# A minibinder against a bacterial DUF2200 protein

The surface we are looking at belongs to a bacterial DUF2200 domain-containing protein. Its helices present a hydrophobic patch bordered by lysines, arginines and aspartates, and beside them runs a loop carrying valine, isoleucine and cysteine. Our binder has 71 residues and covers this surface with its second helix, the long loop that follows, and part of its fourth helix.

Here is the target: MHRLFTMSFATIYPLYVQKVERKGHTREELNEVLEWLTGFDEAALERHIAAGTTVQELFEDAQLNPNASLITGVICGIRVEEIEDPLMQKIRYMDKLVDELARGKKMTSILRAA

And here is the starting binder: SVVANLTRSHAREMGMDYEQALYLLFVLFFDGDEDDDEDLEGGAEANFARYSEEELRAMFAEFGEFLRANQ

Computed backbone of the complex, before any changes:
Amino acid sequence: MHRLFTMSFATIYPLYVQKVERKGHTREELNEVLEWLTGFDEAALERHIAAGTTVQELFEDAQLNPNASLITGVICGIRVEEIEDPLMQKIRYMDKLVDELARGKKMTSILRAA
Amino acid sequence: SVVANLTRSHAREMGMDYEQALYLLFVLFFDGDEDDDEDLEGGAEANFARYSEEELRAMFAEFGEFLRANQ
């Protein structure tokens, strides 16, 4: 099991908030991106944060957006579409979309449409 | 490298794995504003090569404070 998998989402989420907010974006925009990817609503995200849900458990509970496979490109020196481990790929999908928001991409470009 | 050494030191102080600490540092400080210039060599550590040692130490201090505040 990769060591990232046991990390709690509650540890990651505040860093995501700080990352997007210092670039002039909002927590609400971040939540919209996360909700699109995971299928959770805001209340479900909040419950997972409060419960200390691991990223493995988070994605086991998630209903991954069927358009997540349209996410391509590089994050952390890795092409997300080339990642073989499904859980690692989902984590990197999440990282990629949050980075796109922080970089100022339009929400319509971030939230992939078929 | 300076990033690798600082990450190792911070991971030890916080009781977390090196890979976990590096991941969180990357999440917080990844700054790739150019879509076409994503760094494919050297991974996350190469993205920090533009910072001085003083800047890296300040970033890691902020990182540590943030992690403690959110535990």

All the structures and binding outcomes you will meet are computed, and none comes from an experiment. Each step mutates the best design so far, which we call the template, and is judged against it.

## The second helix and its neighbors

We begin with F29D. The binder's Phe29, at the end of the second helix, rests against the target's Arg22. The mutation is expected to hurt, so we keep the starting template. The variant has no reliable modelled placement, which leaves no new contacts to inspect. Aspartate looks like a natural partner for arginine, but opposite charge apparently does not replace what the ring provides.

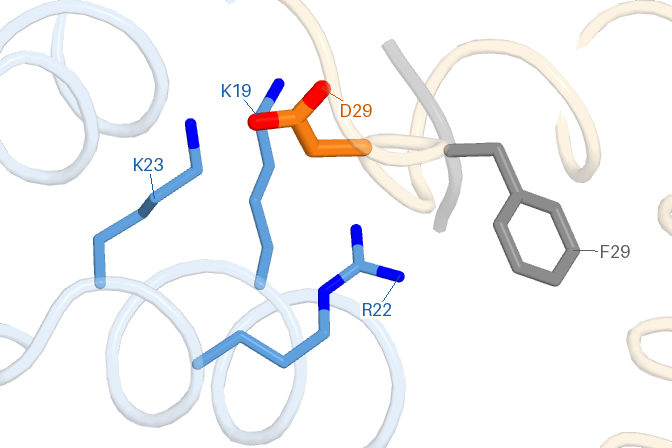
F29D beside the target's Lys19, Arg22 and Lys23, with the old side chain in gray, the new one in orange and target residues in blue. Only one of the repeated predictions is pictured each time, with dashes for its possible hydrogen bonds; a bond that most other predictions lack is treated as absent in the text.

Next come F26Q and F30Y together. Phe26, in the binder's second helix, lies against the target's Ile75 and Cys76, while Phe30, just into the binder's loop, meets the target's Ile75 and Asp99. The pair ranks higher and becomes the template. Gln26 still touches the target's Cys76 and adds a hydrogen bond to its Arg92. Tyr30 keeps the old ring's partners, reaches Cys76 too, and makes a backbone hydrogen bond with the target's Lys19. Polar groups plausibly suit this charged border, though we cannot divide the credit between the mutations.

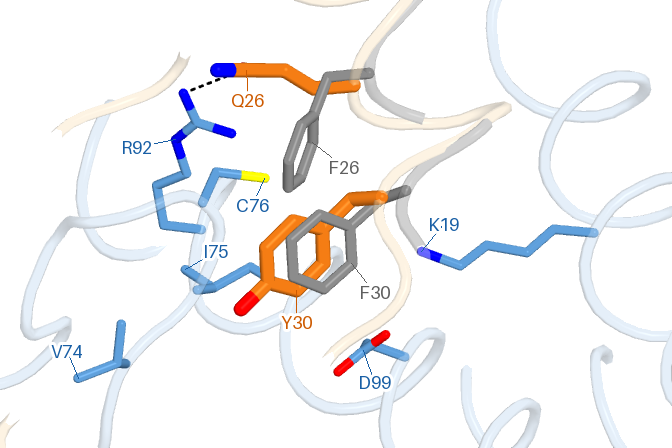
F26Q and F30Y among the target's Lys19, Ile75, Cys76, Arg92 and Asp99.

Now take E19L with Q26D, both in the second helix. The binder's Glu19 only grazes the target's Leu4, and Gln26 has the contacts we just saw. This is a predicted loss, and the template stands. Leu19 remains marginal, while Asp26 touches the target's Cys76 without bonding to its Arg92. Aspartate may be too short to reach, although the other mutation could also contribute.

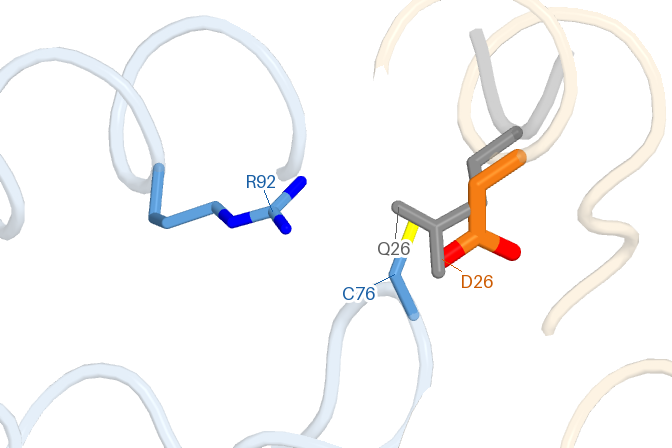
Q26D with the target's Cys76 and Arg92.

The following step combines Y23L and G42S. The binder's Tyr23 nestles among the target's Leu4, Met7, Ile12, Ile91, Arg92 and Asp95, hydrogen bonding to that aspartate. Gly42, in the binder's loop, brushes the target's Gly77. The variant scores far below the template and is dropped. No dependable bound arrangement emerges. I suspect the missing tyrosine, since leucine has neither its reach nor its hydroxyl, but replacing a flexible glycine could also strain the loop.

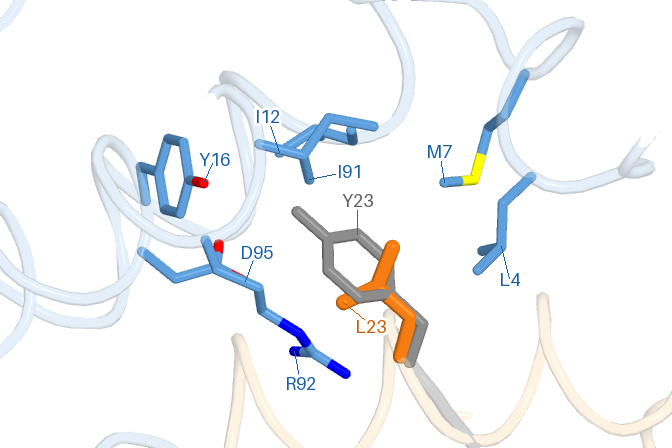
Y23L surrounded by the target's Leu4, Met7, Ile12, Tyr16, Ile91, Arg92 and Asp95.

## The binder's loops and third helix

Consider D39W, where the binder's loop residue Asp39 forms a salt bridge with the target's Arg79. The ranking is essentially unchanged, and so we keep the template. Trp39 lies against the target's Cys76 instead. Elsewhere, the binder's Glu34 gains salt bridges to the target's Lys96 and Lys105, while the binder's Asp31 loses its bridge to the target's Lys23. These exchanges may roughly cancel.

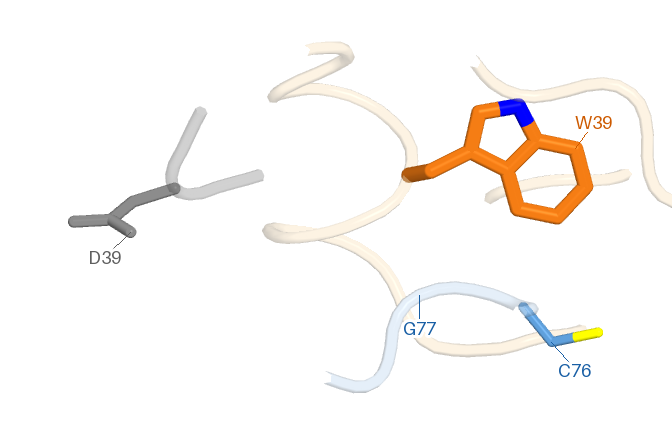
D39W near the target's Cys76 and Gly77, with the old binder laid onto the new pose.

Then we pair D17S with D39A. Both aspartates sit in binder loops and form salt bridges, to the target's Arg3 and Arg79 respectively. The variant scores about level with the template and is not carried forward. Ser17 still leans on Arg3, and Ala39 finds no lasting partner. Neither bridge seems essential, perhaps because water competes well for exposed charges.

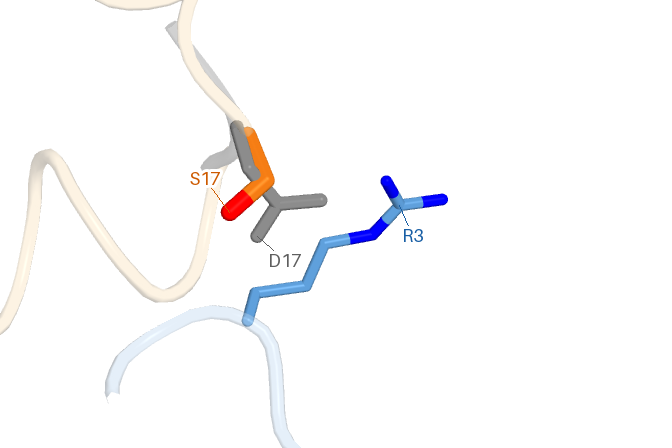
D17S next to the target's Arg3.

N47Y takes us to the third helix, where the binder's Asn47 has no consistent contact with the target. Here we get a predicted gain and a new template. Tyr47 settles against the target's Cys76, suggesting that the larger ring spans a gap asparagine leaves open. Other contacts shift too, including a new salt bridge from the binder's Glu34 to the target's Lys96.

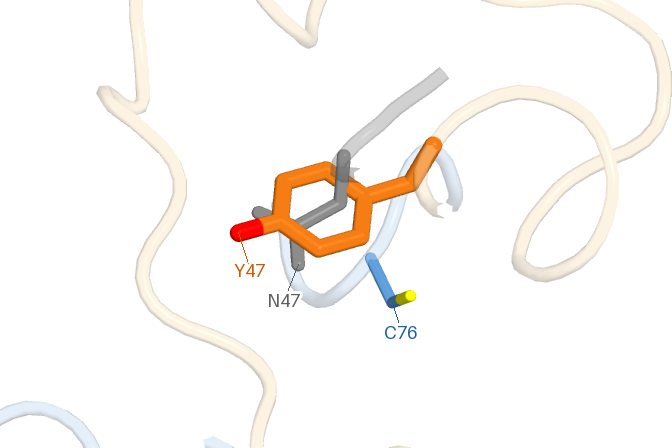
N47Y and the target's Cys76.

With D39V we return to the binder's Asp39, which in this template no longer holds any target residue steadily. The mutation is computed to be strongly favorable, and we adopt it. Val39 packs against the target's Arg79. The binder also gains backbone hydrogen bonds from Gln26 and Gly32 to the target's Lys19 and Asp99, and its Val27 reaches the target's Ile12. A compact, branched side chain may fit the arginine's hydrocarbon stem and steady the loop. Tryptophan and alanine show no such benefit, so shape may matter, but remember that they appear on an earlier template.

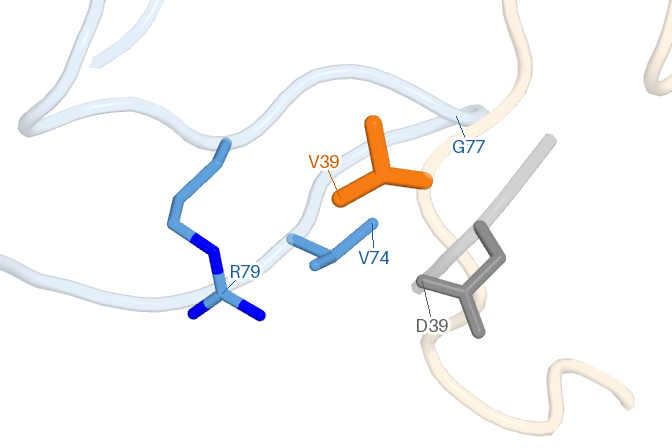
D39V alongside the target's Val74, Gly77 and Arg79.

What about D33Y? The binder's Asp33, in the same loop, makes salt bridges to the target's Lys23 and Arg103. The variant ranks lower, so aspartate stays. Tyr33 merely skims Arg103, and the binder's Gln26 and Val27 lose their backbone hydrogen bonds to the target's Lys19. This basic corner of the target probably prefers a negative charge.

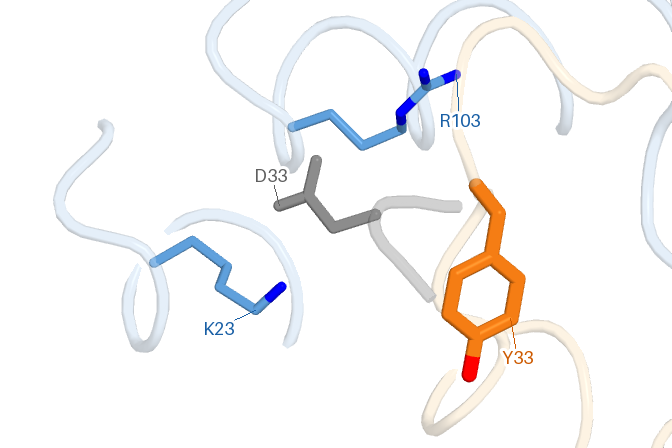
D33Y with the target's Lys23 and Arg103.

Staying in the loop, we try D31W and D35I. The binder's Asp31 pairs with the target's Lys23, and its Asp35 has only glancing contact with the target's Val74 and Cys76. The result is a large predicted loss, and neither mutation is kept. Trp31 lies across the target's Lys19, Lys23 and Ala102, while Ile35 has no stable partner. The salt bridges from binder positions 31 and 33 to Lys23 both disappear. Removing two negative charges beside a basic surface is a likely cause, though their effects cannot be separated.

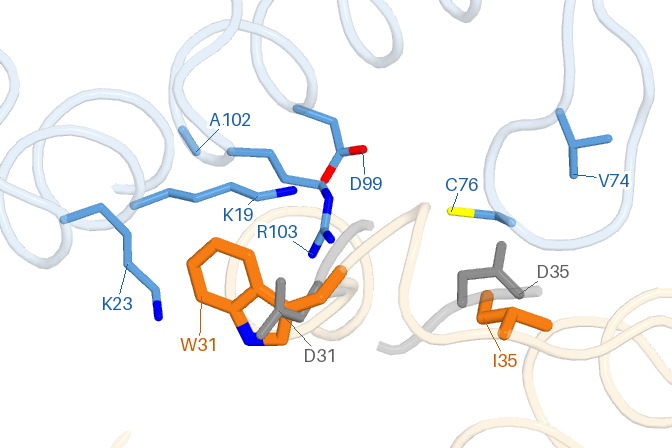
D31W and D35I amid the target's Lys19, Lys23, Val74, Cys76 and Ala102.

L40F changes the binder's Leu40, a loop residue that sits against the target's Gly77 and shares a backbone-to-backbone hydrogen bond with it. This is computed to be unfavorable, and we retain leucine. Phe40 preserves both interactions, so the local contacts do not explain the result. The binder's Phe48 does lose touch with the target's Cys76, hinting that the extra bulk disturbs nearby packing.

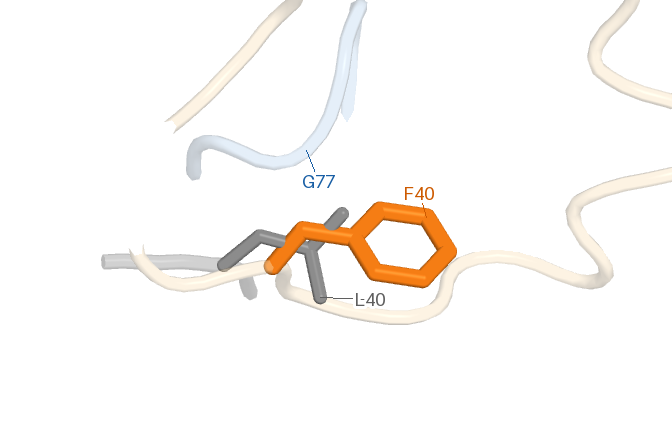
L40F beside the target's Gly77.

## The target's helical face and charged rim

Back in the second helix, we make Q20W. The binder's Gln20 contacts the target's Arg3 and Met7 and hydrogen bonds to the Arg3 backbone. The variant scores below the template and is set aside. Trp20 keeps the hydrogen bond and the Met7 contact but trades packing against the target's Arg3 for its Thr6. The slimmer glutamine may simply fit this edge more comfortably.

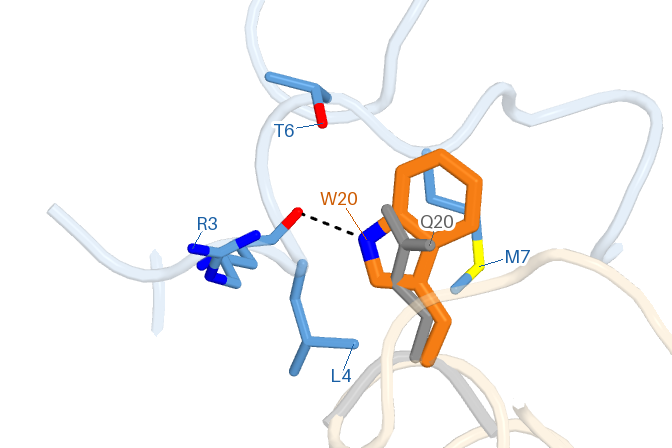
Q20W among the target's Arg3, Leu4, Thr6 and Met7.

D33E revisits the binder's Asp33 and its salt bridges to the target's Lys23 and Arg103. It is expected to make little difference, and the template stays. Glu33 bridges to Lys23 and still rests on Arg103, though without that second bridge. Set beside the tyrosine variant, this suggests that charge matters more here than exact length.

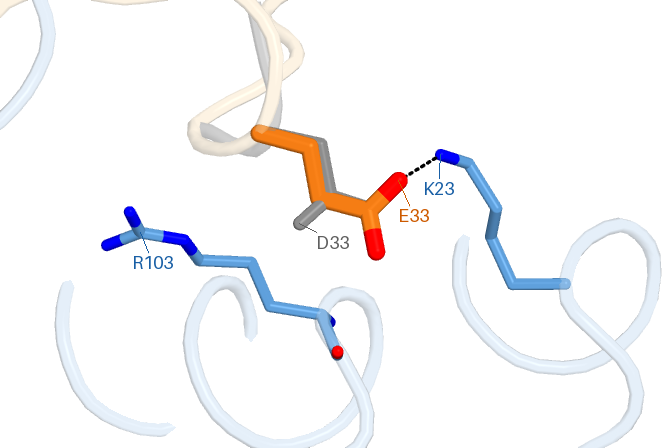
D33E near the target's Lys23 and Arg103.

Now L28D. In the binder's second helix, Leu28 covers the target's Leu15 and Gln18 and makes a backbone hydrogen bond with its Arg22. The mutation is expected to hurt, and we leave it behind. Yet Asp28 still touches Leu15, keeps the backbone bond, and adds a hydrogen bond to Gln18 and a salt bridge to Arg22. Those additions probably fail to repay the cost of stripping water from a charge beside a hydrophobic patch.

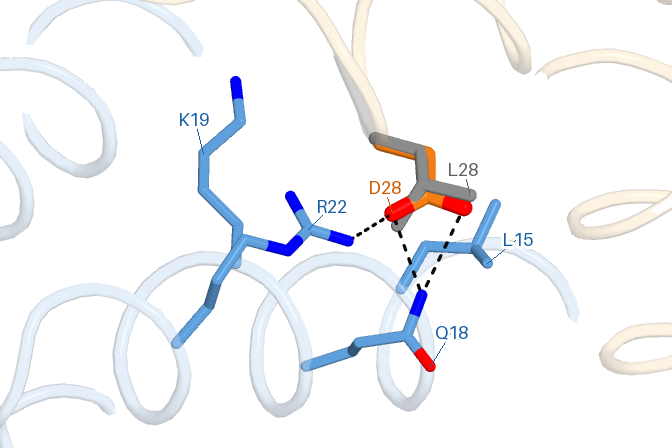
L28D facing the target's Leu15, Gln18, Lys19 and Arg22.

Another step joins V27A and D37E. The binder's helical Val27 touches the target's Ile12, Leu15 and Tyr16, and its loop residue Asp37 touches the target's Val74. We see neither a predicted gain nor a loss, and keep the template. Ala27 gives up Ile12 but holds the other partners, while Glu37 forms a salt bridge with the target's Arg103. The bridge might offset the lost packing, or both changes might be minor.

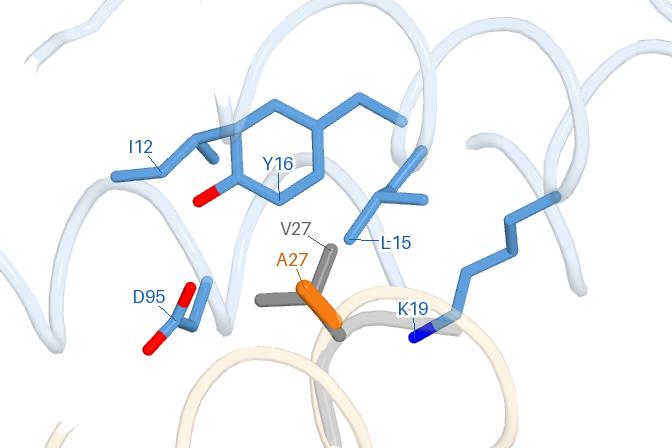
V27A with the target's Ile12, Leu15, Tyr16, Lys19 and Asp95.

We turn to D17S with F63L. The binder's Asp17 forms its salt bridge with the target's Arg3, and Phe63, in the binder's fourth helix, scarcely reaches the target's Leu15. The pair scores above the template and replaces it. Ser17 touches Arg3 without the bridge, and Leu63 now packs against Leu15. Since D17S also appears in an earlier neutral pair, the leucine's fit is the more tempting explanation, but neither mutation is tested alone.

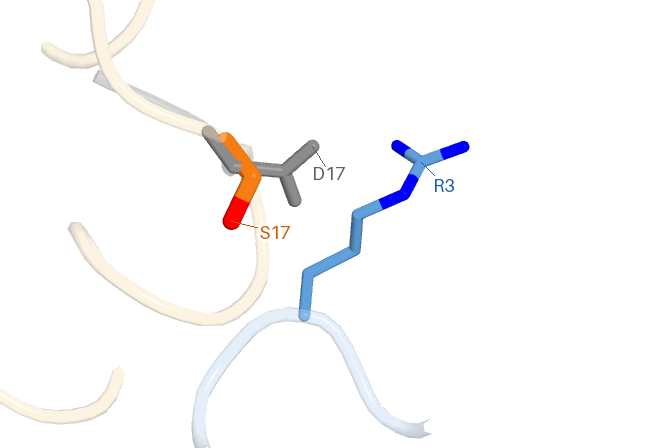
D17S and the target's Arg3.

## The interface as a whole

That last template is the best design of the series. It carries D17S, F26Q, F30Y, D39V, N47Y and F63L, ranks far higher than the start, and has a confidently predicted interface.

Its sequence is: SVVANLTRSHAREMGMSYEQALYLLQVLFYDGDEDDDEVLEGGAEAYFARYSEEELRAMFAELGEFLRANQ

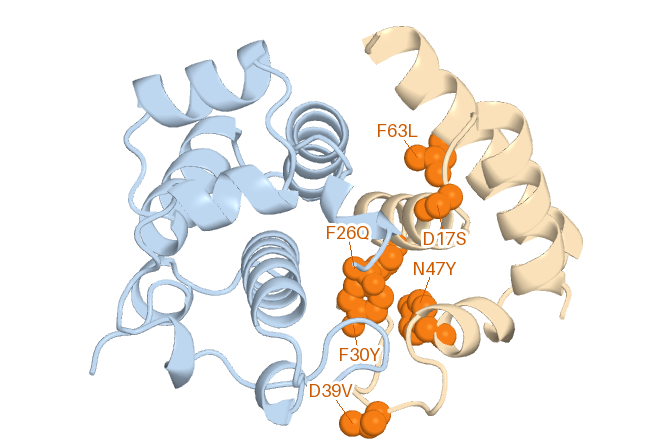
The whole final complex, with the target in pale blue, the binder in pale orange and side chains that differ from the start as orange spheres.

So what does this target want from a binder? The predictions favor a second helix that sets Tyr23 among the target's Leu4, Ile12 and Ile91, with a hydrogen bond to its Asp95. The binder's Leu24, Val27 and Leu28 supply nonpolar cover around the target's Leu15, joined by Leu63, Phe66 and Leu67 from the fourth helix. At the borders, the favored binder residues both pack and hydrogen bond: Gln20, Gln26 and Tyr30.

Facing the target's Lys23 and Arg103, the predictions favor acidic side chains at binder positions 31 and 33, with either aspartate or glutamate at 33. Along the target's loop from Cys76 to Arg79, they favor a compact valine at binder position 39, leucine at 40 and tyrosine at 47.

They argue against aspartate at binder positions 28 and 29, and against bulky rings at 20, 33 and 40. On the less certain evidence of paired mutations, they also discourage shrinking Tyr23, shortening Gln26 to aspartate, or exchanging the loop's Asp31 and Asp35 for hydrophobic residues.